Q: A tryptophan sits among histidines and phenylalanines at a site on a DUF2218 domain-containing protein from Gammaproteobacteria. How does a 63-residue minibinder meet that surface?

Target: MFRSTSHVRTESAARYVNRLCKHWGHKFEVELTPERGFIDFGDSNCELLAHPDHVLMILNSPDEDSLAHMQNVVADHLQRMANSESLEIAWQPAES

Starting binder: SDEEKIEDMERILARLEEADSDEEVRELLRLAKRIRREGGREEESRRRIRELAREIIIKIALE

Modelled complex:
């Protein structure tokens, strides 16, 4: 598994996590609590942790190419959930 | 057989393009995940199944 993380500064983290999980919950298996979301895409998954001043996203994929594609998909959708707030989203490789 | 699994994945991908409801998309995804989990006996077949599953997942996630 290849892994990356992103710390996205926002004071609306819990709201965006909720919106994103409800959006993808129509098609994917999703776990959602007020401070945490988990989206099972199948071979890839994304955990989202809502903090008061940021959201931590943790993305896992089976290979580097899949990871790169899913990074773009997740970032684009998080930005869509934020609508009028401009988010700075950058991914950093993570090793376990 | 490996060929049957590959054909089933290709059929799922084709049906996904015509799917009209979230319920149908979820069913197609469920089926794709099942075939992916079963895999193939030969490495070439396993690779093709994996590639098709990824294409299905990405197409759904882009919505």
């Amino acid at each position: 598994m290849f892994r990356s993380t992103s710390h996205v500064r926002t004071e609306s983290a819990a709201r965006y996590v909720n919106r994103l999980c409800k959006h993808w919950g129509h098609k994917f298996e999703v776990e959602l609590t007020p401070e945490r979301g988990f989206i099972d895409f199948g071979d890839s998954n994304c955990e989202l942790l809502a903090h008061p001043d940021h959201v931590l996203m943790i993305l896992n994929s089976p290979d580097e190419d899949s990871l790169a594609h899913m990074q773009n998909v997740v970032a684009d959708h998080l930005q869509r959930m934020a609508n009028s707030e401009s988010l700075e989203i950058a991914w950093q490789p993570a090793e376990s | 057989s490996d060929e049957e699994k590959i054909e089933d994945m290709e059929r799922i991908l084709a049906r996904l393009e015509e799917a009209d409801s979230d319920e149908e998309v979820r069913e197609l995804l469920r089926l794709a995940k099942r075939i992916r989990r079963e895999g193939g006996r030969e490495e070439e077949s396993r690779r093709r199944i994996r590639e098709l599953a990824r294409e299905i997942i990405i197409k759904i996630a882009l919505e």

A: The structures and binding effects are all computed, not measured, and may be mistaken. On binder helix 2, Asp22, Val25, Arg26 and Leu29 cover target His26, Lys27 and Phe28, while binder Arg36 pairs with target Asp43. On helix 3, binder Ile57, Ile60 and Ala61 cover target Phe28 and Phe41, and the alanine's backbone hydrogen-bonds to target His77 and that tryptophan, Trp24.

Q: Each trial mutates the incumbent, the best binder so far. Leu62, on helix 3, only grazes target Val73, His77 and Arg80. Does Leu62→Arg make a better, worse or equivalent binder?

A: A far better one, as predicted, and it becomes the incumbent. Arg62 makes a backbone hydrogen bond to target Arg80, which may anchor the helix end, though why arginine favors that bond is unclear.

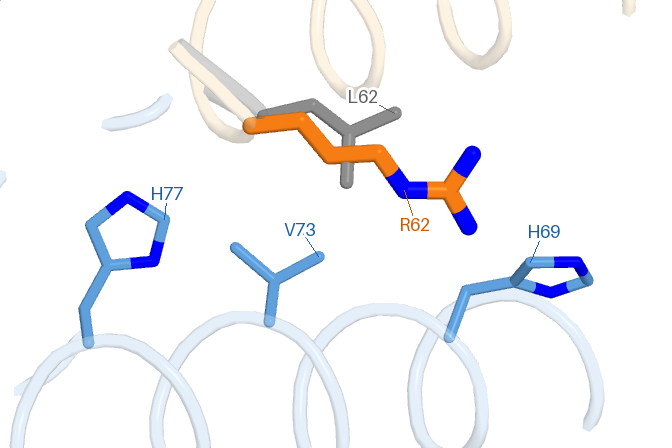
Leu62→Arg, with the old side chain gray, the new one orange, and target His69, Val73 and His77 blue. Throughout, dashed lines are the polar contacts of just the one model drawn; some don't hold up in repeat predictions, and the text doesn't count them.

Q: Asp8, on helix 1, has no lasting contact, Asp22 bonds to target His26 and Lys27, and Ile60 rests on target Lys27 and Phe28. Is the variant with Asp8→Arg, Asp22→Ser and Ile60→Asp worse at binding than the incumbent?

A: Yes, it is predicted to be far worse, and no reliable bound arrangement emerges. Placing a carboxylate against target Phe28 is a plausible cause, but the mutations are not separated.

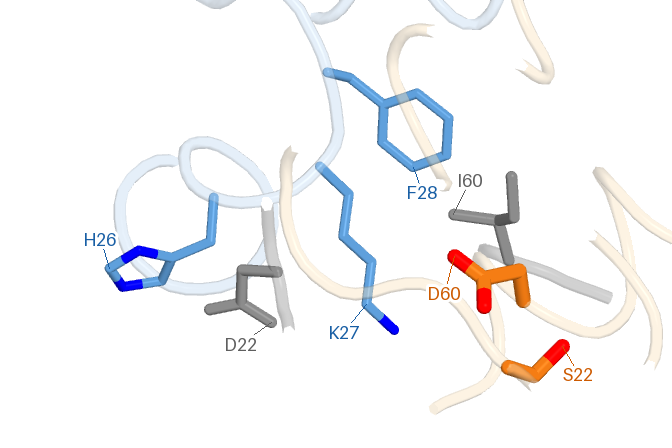
Ile60→Asp and Asp22→Ser with target His26, Lys27 and Phe28.

Q: Neither Asp20, in a loop, nor Glu55, on helix 3, steadily touches the target. Would Asp20→Gly with Glu55→Arg disrupt binding?

A: Yes, predicted binding is severely disrupted. The new residues make no steady contact either, but binder Asp22 loses its bonds to target His26 and Lys27, and binder Val25 leaves that lysine, despite some gains along helix 3. Glycine may loosen the loop that positions helix 2.

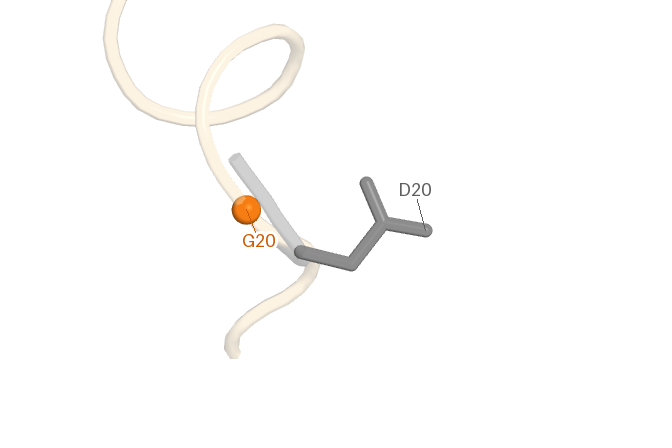
Asp20→Gly, with the old binder overlaid on the new pose and no target residue near enough to draw.

Q: Ala14, on helix 1, is off the interface, and Ile57 lies against target Phe41. True or false: Ala14→Arg with Ile57→Val binds less tightly than the incumbent.

A: False; it is predicted to bind more tightly, and both mutations carry forward. Val57 touches target Phe28 as well as Phe41, while Arg14 stays out of contact. The smaller side chain may settle more easily against the rings, though either mutation could be responsible.

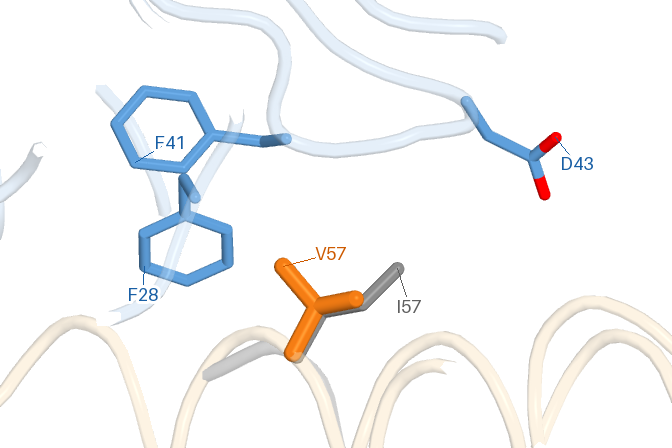
Ile57→Val with target Phe28, Phe41 and Asp43.

Q: Glu17, on helix 1, has no steady partner, Asp22 forms a salt bridge with target Lys27, and the terminal Glu63 has a backbone bond to target Arg80. With Glu17→Arg, Asp22→Arg and Glu63→Gln, would the complex be more or less stable?

A: Less stable, by prediction. Arg17 stays free, and Gln63 adds a hydrogen bond to target Lys27. Arg22 still bonds to target His26 but replaces the salt bridge with a positive charge, which the lysine may repel.

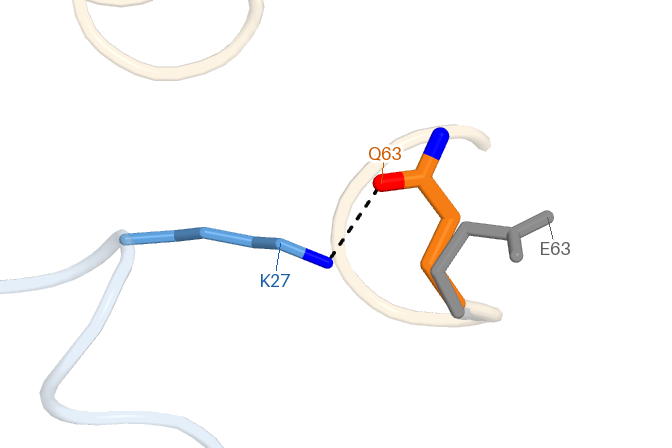
Glu63→Gln with target Lys27.

Q: The incumbent keeps Asp22 paired with target Lys27, and its Arg62 makes backbone bonds to target His77 and Arg80. How does Asp22→Arg with Arg62→Met rate: better, worse or equivalent?

A: Far worse in predicted binding. Met62 lies against target Val73 and His77, but the binder's backbone bonds to target Arg80 vanish, as does the salt bridge. Hydrophobic contact seems a poor substitute at this helix end.

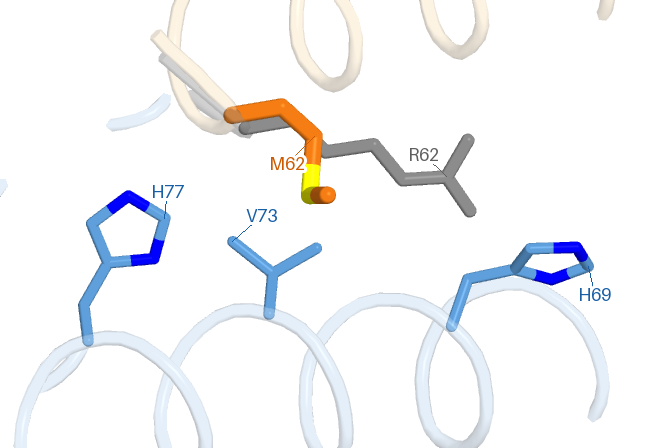
Arg62→Met with target His69, Val73 and His77.

Q: Take those same residues plus Glu63, also bonded to target Arg80. Is the variant with Asp22→Arg, Arg62→Gln and Glu63→Gln a worse binder than the incumbent?

A: Yes, far worse, as modelled. The salt bridge goes again, and Gln62 merely brushes target Val73, His77 and Arg80, although Gln63 bonds to target Lys27. Both Arg22 variants lacking Arg62 fall further than the one retaining it, suggesting that Arg62 matters.

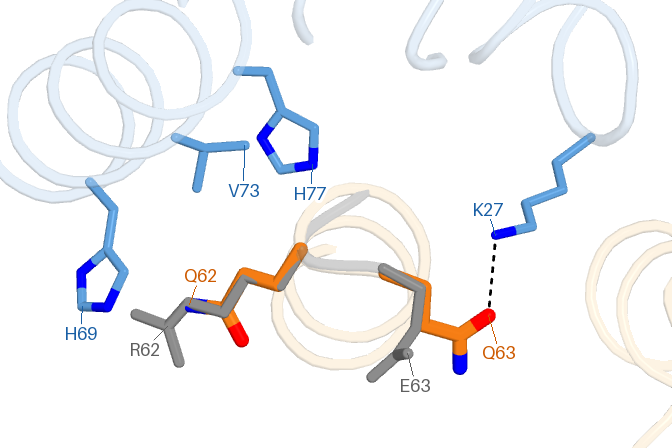
Glu63→Gln and Arg62→Gln with target Lys27, His69, Val73 and His77.

Q: Binder Glu27, on helix 2, has no steady contact. On helix 3, Arg54 engages target Asp63 and Ser66, and Ile58 meets target His69. Would Glu27→Arg, Arg54→His and Ile58→Leu disrupt binding?

A: No, together they enhance predicted binding and give the new incumbent. His54 gives up the salt bridge to target Asp63 but touches target Ser66 and Met70 and hydrogen-bonds to target His69. Leu58 keeps the contact with that histidine, and Arg27 has none. Helix 3 may fit more snugly, but no single mutation can be credited.

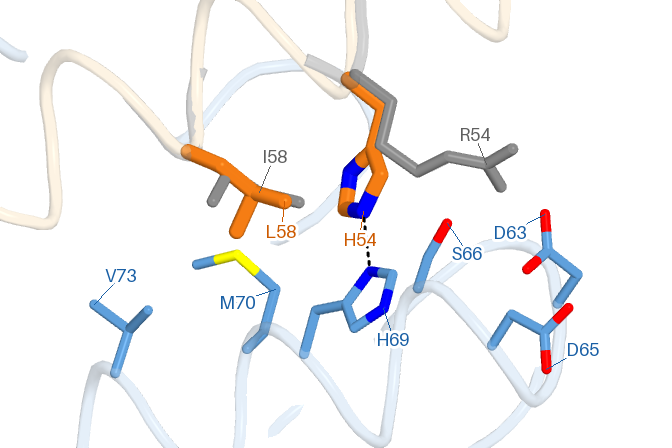
Arg54→His and Ile58→Leu with target Asp63, Asp65, Ser66, His69, Met70 and Val73.

Q: Ala61 nestles among target Trp24, Phe28 and Phe41, and Arg62 bonds to target Arg80. If Ala61→Val and Arg62→Glu went in, would the complex be more or less stable?

A: Much less stable, the predictions say. Val61 reaches target Val73 but loses the backbone bond to target Trp24, and the bonds to target Arg80 disappear. Binder Asp22 loses its bonds too. Valine may crowd the aromatic cluster, although losing Arg62 could explain much of the drop.

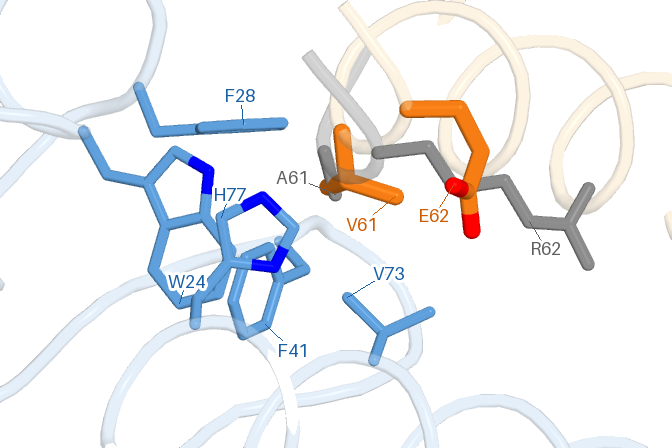
Ala61→Val and Arg62→Glu with target Trp24, Phe28, Phe41, Val73 and His77.

Q: Evaluate Glu63→Asn, where the binder's terminal residue has its backbone bond to target Arg80: better, worse or equivalent?

A: Equivalent in computed binding, so the incumbent stays. Asn63 only skims target His23, His77 and Arg80, which suggests that this particular bond is dispensable.

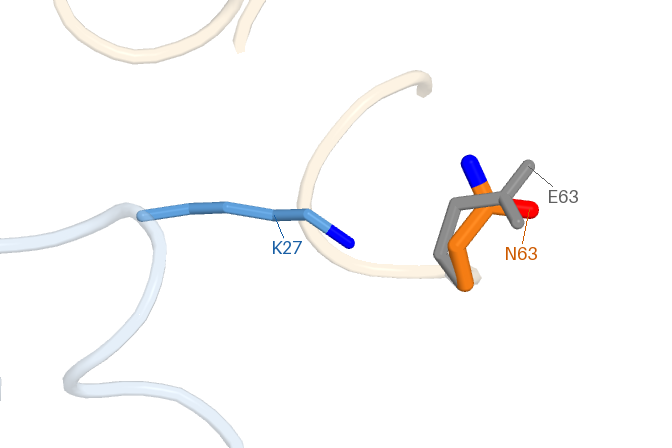
Glu63→Asn with target Lys27.

Q: Binder Leu29, Leu58 and Glu63 meet target Phe28, His69 and Arg80, respectively. Is the variant with Leu29→Val, Leu58→Met and Glu63→Arg worse at binding?

A: Yes, it is expected to be worse. Met58 adds contact with target Val73 and Arg63 keeps the backbone bond, but Val29 hardly reaches target Phe28. The cost may come from uncovering that ring, or from adding positive charge near target Lys27 and Arg80.

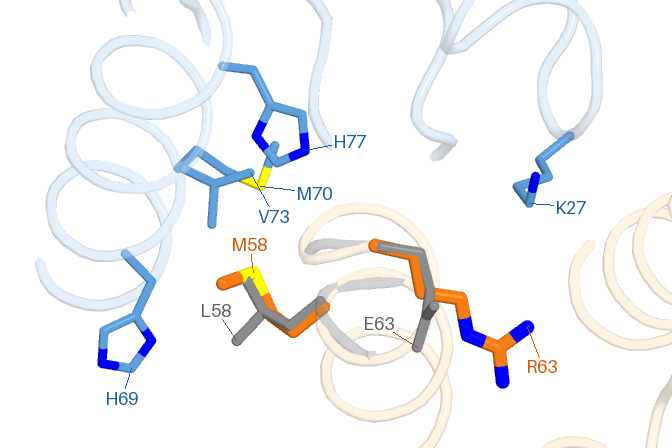
Glu63→Arg and Leu58→Met with target Lys27, His69, Met70, Val73 and His77.

Q: Val57 sits against target Phe28 and Phe41. Would Val57→Phe disrupt binding?

A: No, predicted binding looks undisturbed, and the incumbent keeps valine. Phe57 leaves target Phe28 and lies along target Phe41, Gly42 and Asp43, while binder Ala61 loses its packing against target Trp24. The gains and losses may cancel.

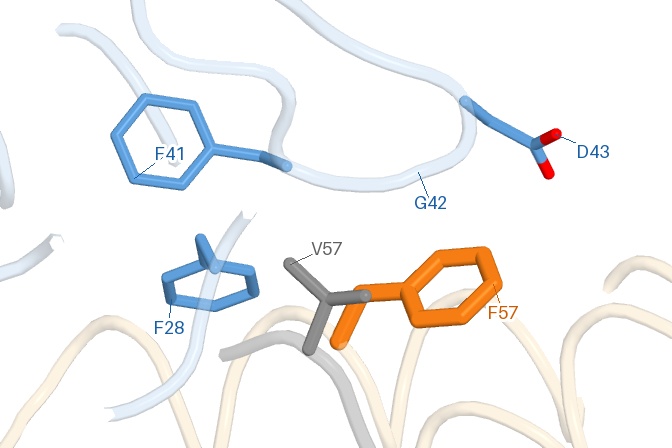
Val57→Phe with target Phe28, Phe41, Gly42 and Asp43.

Q: His54 contacts target Ser66, His69 and Met70. True or false: the His54→Gln variant binds less tightly than the incumbent.

A: False; modelled binding is roughly equal, and the incumbent stands. Gln54 touches only target Ser66, so the histidine's additional contacts appear to be worth little.

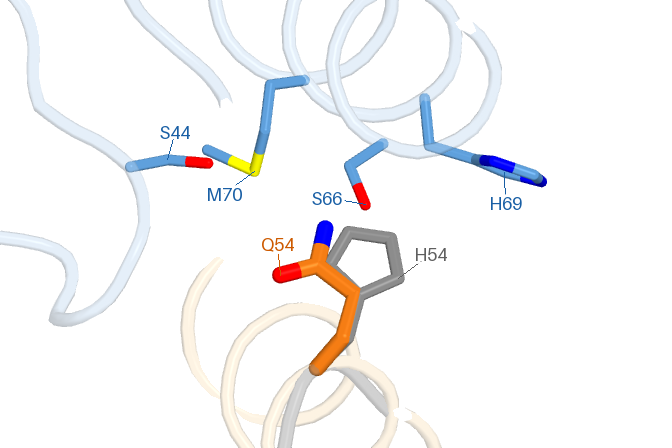
His54→Gln with target Ser44, Ser66, His69 and Met70.

Q: Val25 leans on target Lys27, Arg36 pairs with target Asp43, and Ile60 covers target Lys27 and Phe28. Would Val25→Ala, Arg36→Glu and Ile60→Leu leave the complex more or less stable?

A: Far less stable, as computed. Ala25 and Leu60 keep the same partners, but Glu36 puts a negative charge beside target Asp43, and binder His54 and Val57 lose contacts. Repulsion is the likeliest reason, though it is not tested alone.

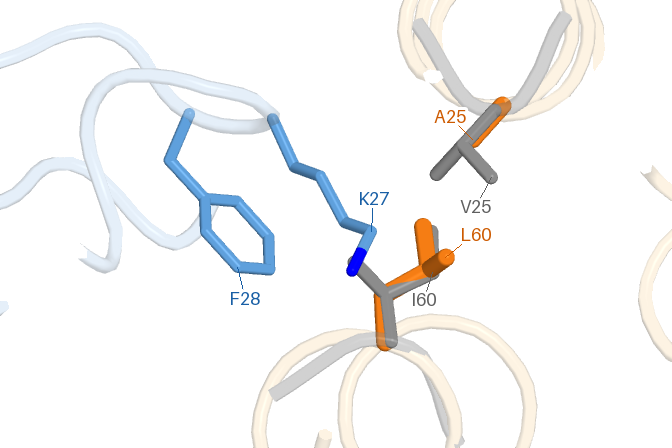
Ile60→Leu and Val25→Ala with target Lys27 and Phe28.

Q: Asp22 bonds to target His26 and Lys27, while Arg50, on binder helix 3, just grazes target Asp43. Is Asp22→Ala with Arg50→Ala better, worse or equivalent?

A: Equivalent by prediction, and neither is kept. Ala22 scarcely meets target His26, and Ala50 has no steady contact. The salt bridge therefore seems optional, so any harm from Arg22 more likely reflects its charge or bulk.

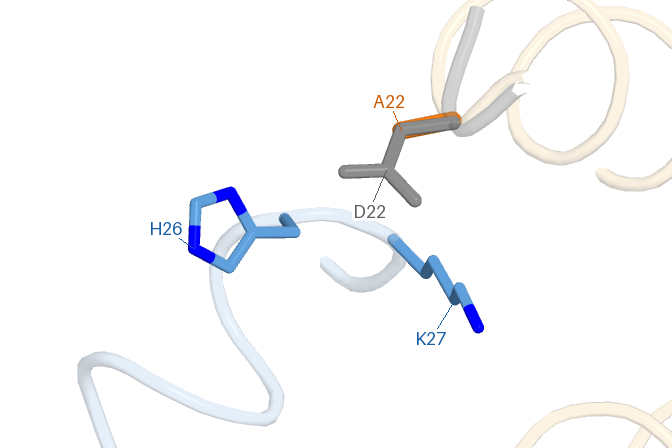
Asp22→Ala with target His26 and Lys27.

Q: Back at binder Glu63, with its backbone bond to target Arg80, is Glu63→Gln alone worse for binding?

A: No, it is predicted to be equivalent, leaving the incumbent in place. Gln63 trades that bond for one to target Lys27. This points to the accompanying mutations as the trouble in the earlier Gln63 variants.

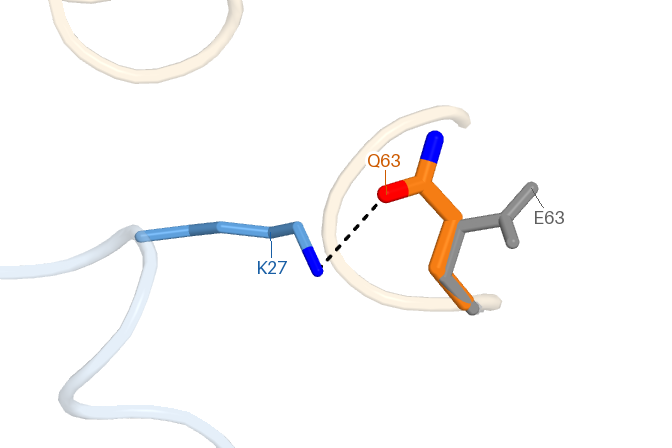
Glu63→Gln with target Lys27.

Q: Leu58 rests against target His69. Would Leu58→Glu disrupt binding?

A: Yes, predicted binding is weakened. Glu58 keeps the contact and adds a hydrogen bond to target His69, while binder His54 shifts from target His69 and Met70 toward target Asp43. A carboxylate near the nonpolar target Met70 and Val73 probably costs more in shed water than the new bond repays.

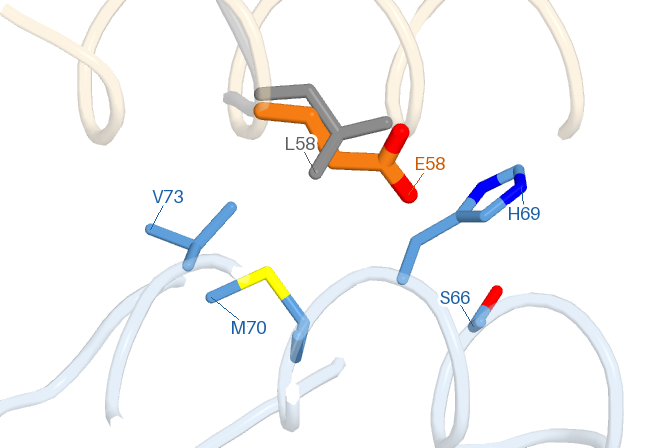
Leu58→Glu with target Ser66, His69, Met70 and Val73.

Q: Which design comes out best overall?

A: The one carrying Ala14→Arg, Glu27→Arg, Arg54→His, Ile57→Val, Ile58→Leu and Leu62→Arg. It is predicted to bind far better than the start, with a confidently modelled interface.

Its sequence: SDEEKIEDMERILRRLEEADSDEEVRRLLRLAKRIRREGGREEESRRRIRELAHEIVLKIARE

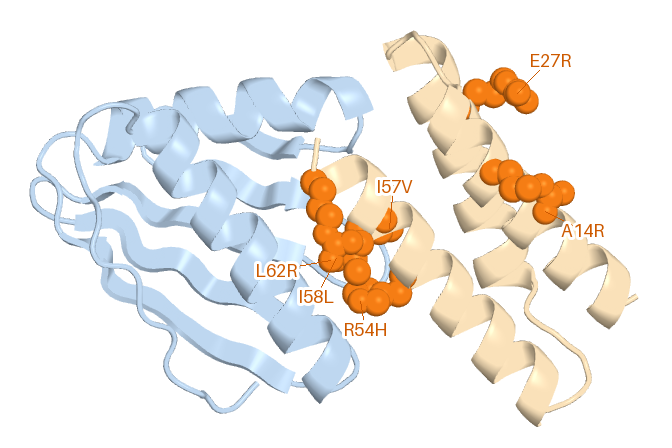
The whole final complex, with the target pale blue, the binder pale orange, and side chains that differ from the start as orange spheres.

Q: What does this target want from a binder?

A: The predictions favor a hydrophobic patch, made of binder Leu29, Val57, Ile60 and a small Ala61, over target Trp24, Phe28 and Phe41. Binder position 57 also accepts phenylalanine, and position 58 does better with leucine than glutamate. Around that patch they favor binder Arg36 opposite target Asp43 and, with the clearest evidence, binder Arg62 with its backbone bond to target Arg80. Binder positions 22, 54 and 63 are more forgiving: alanine serves at 22, glutamine at 54, and either amide at 63.

In the binder, they argue against acids at 36, 58, 60 and 62, arginine at 22, glycine at 20, a shorter side chain at 29 and a bulkier one at 61. Except for position 58, those warnings come from combined mutations, so each remains an inference.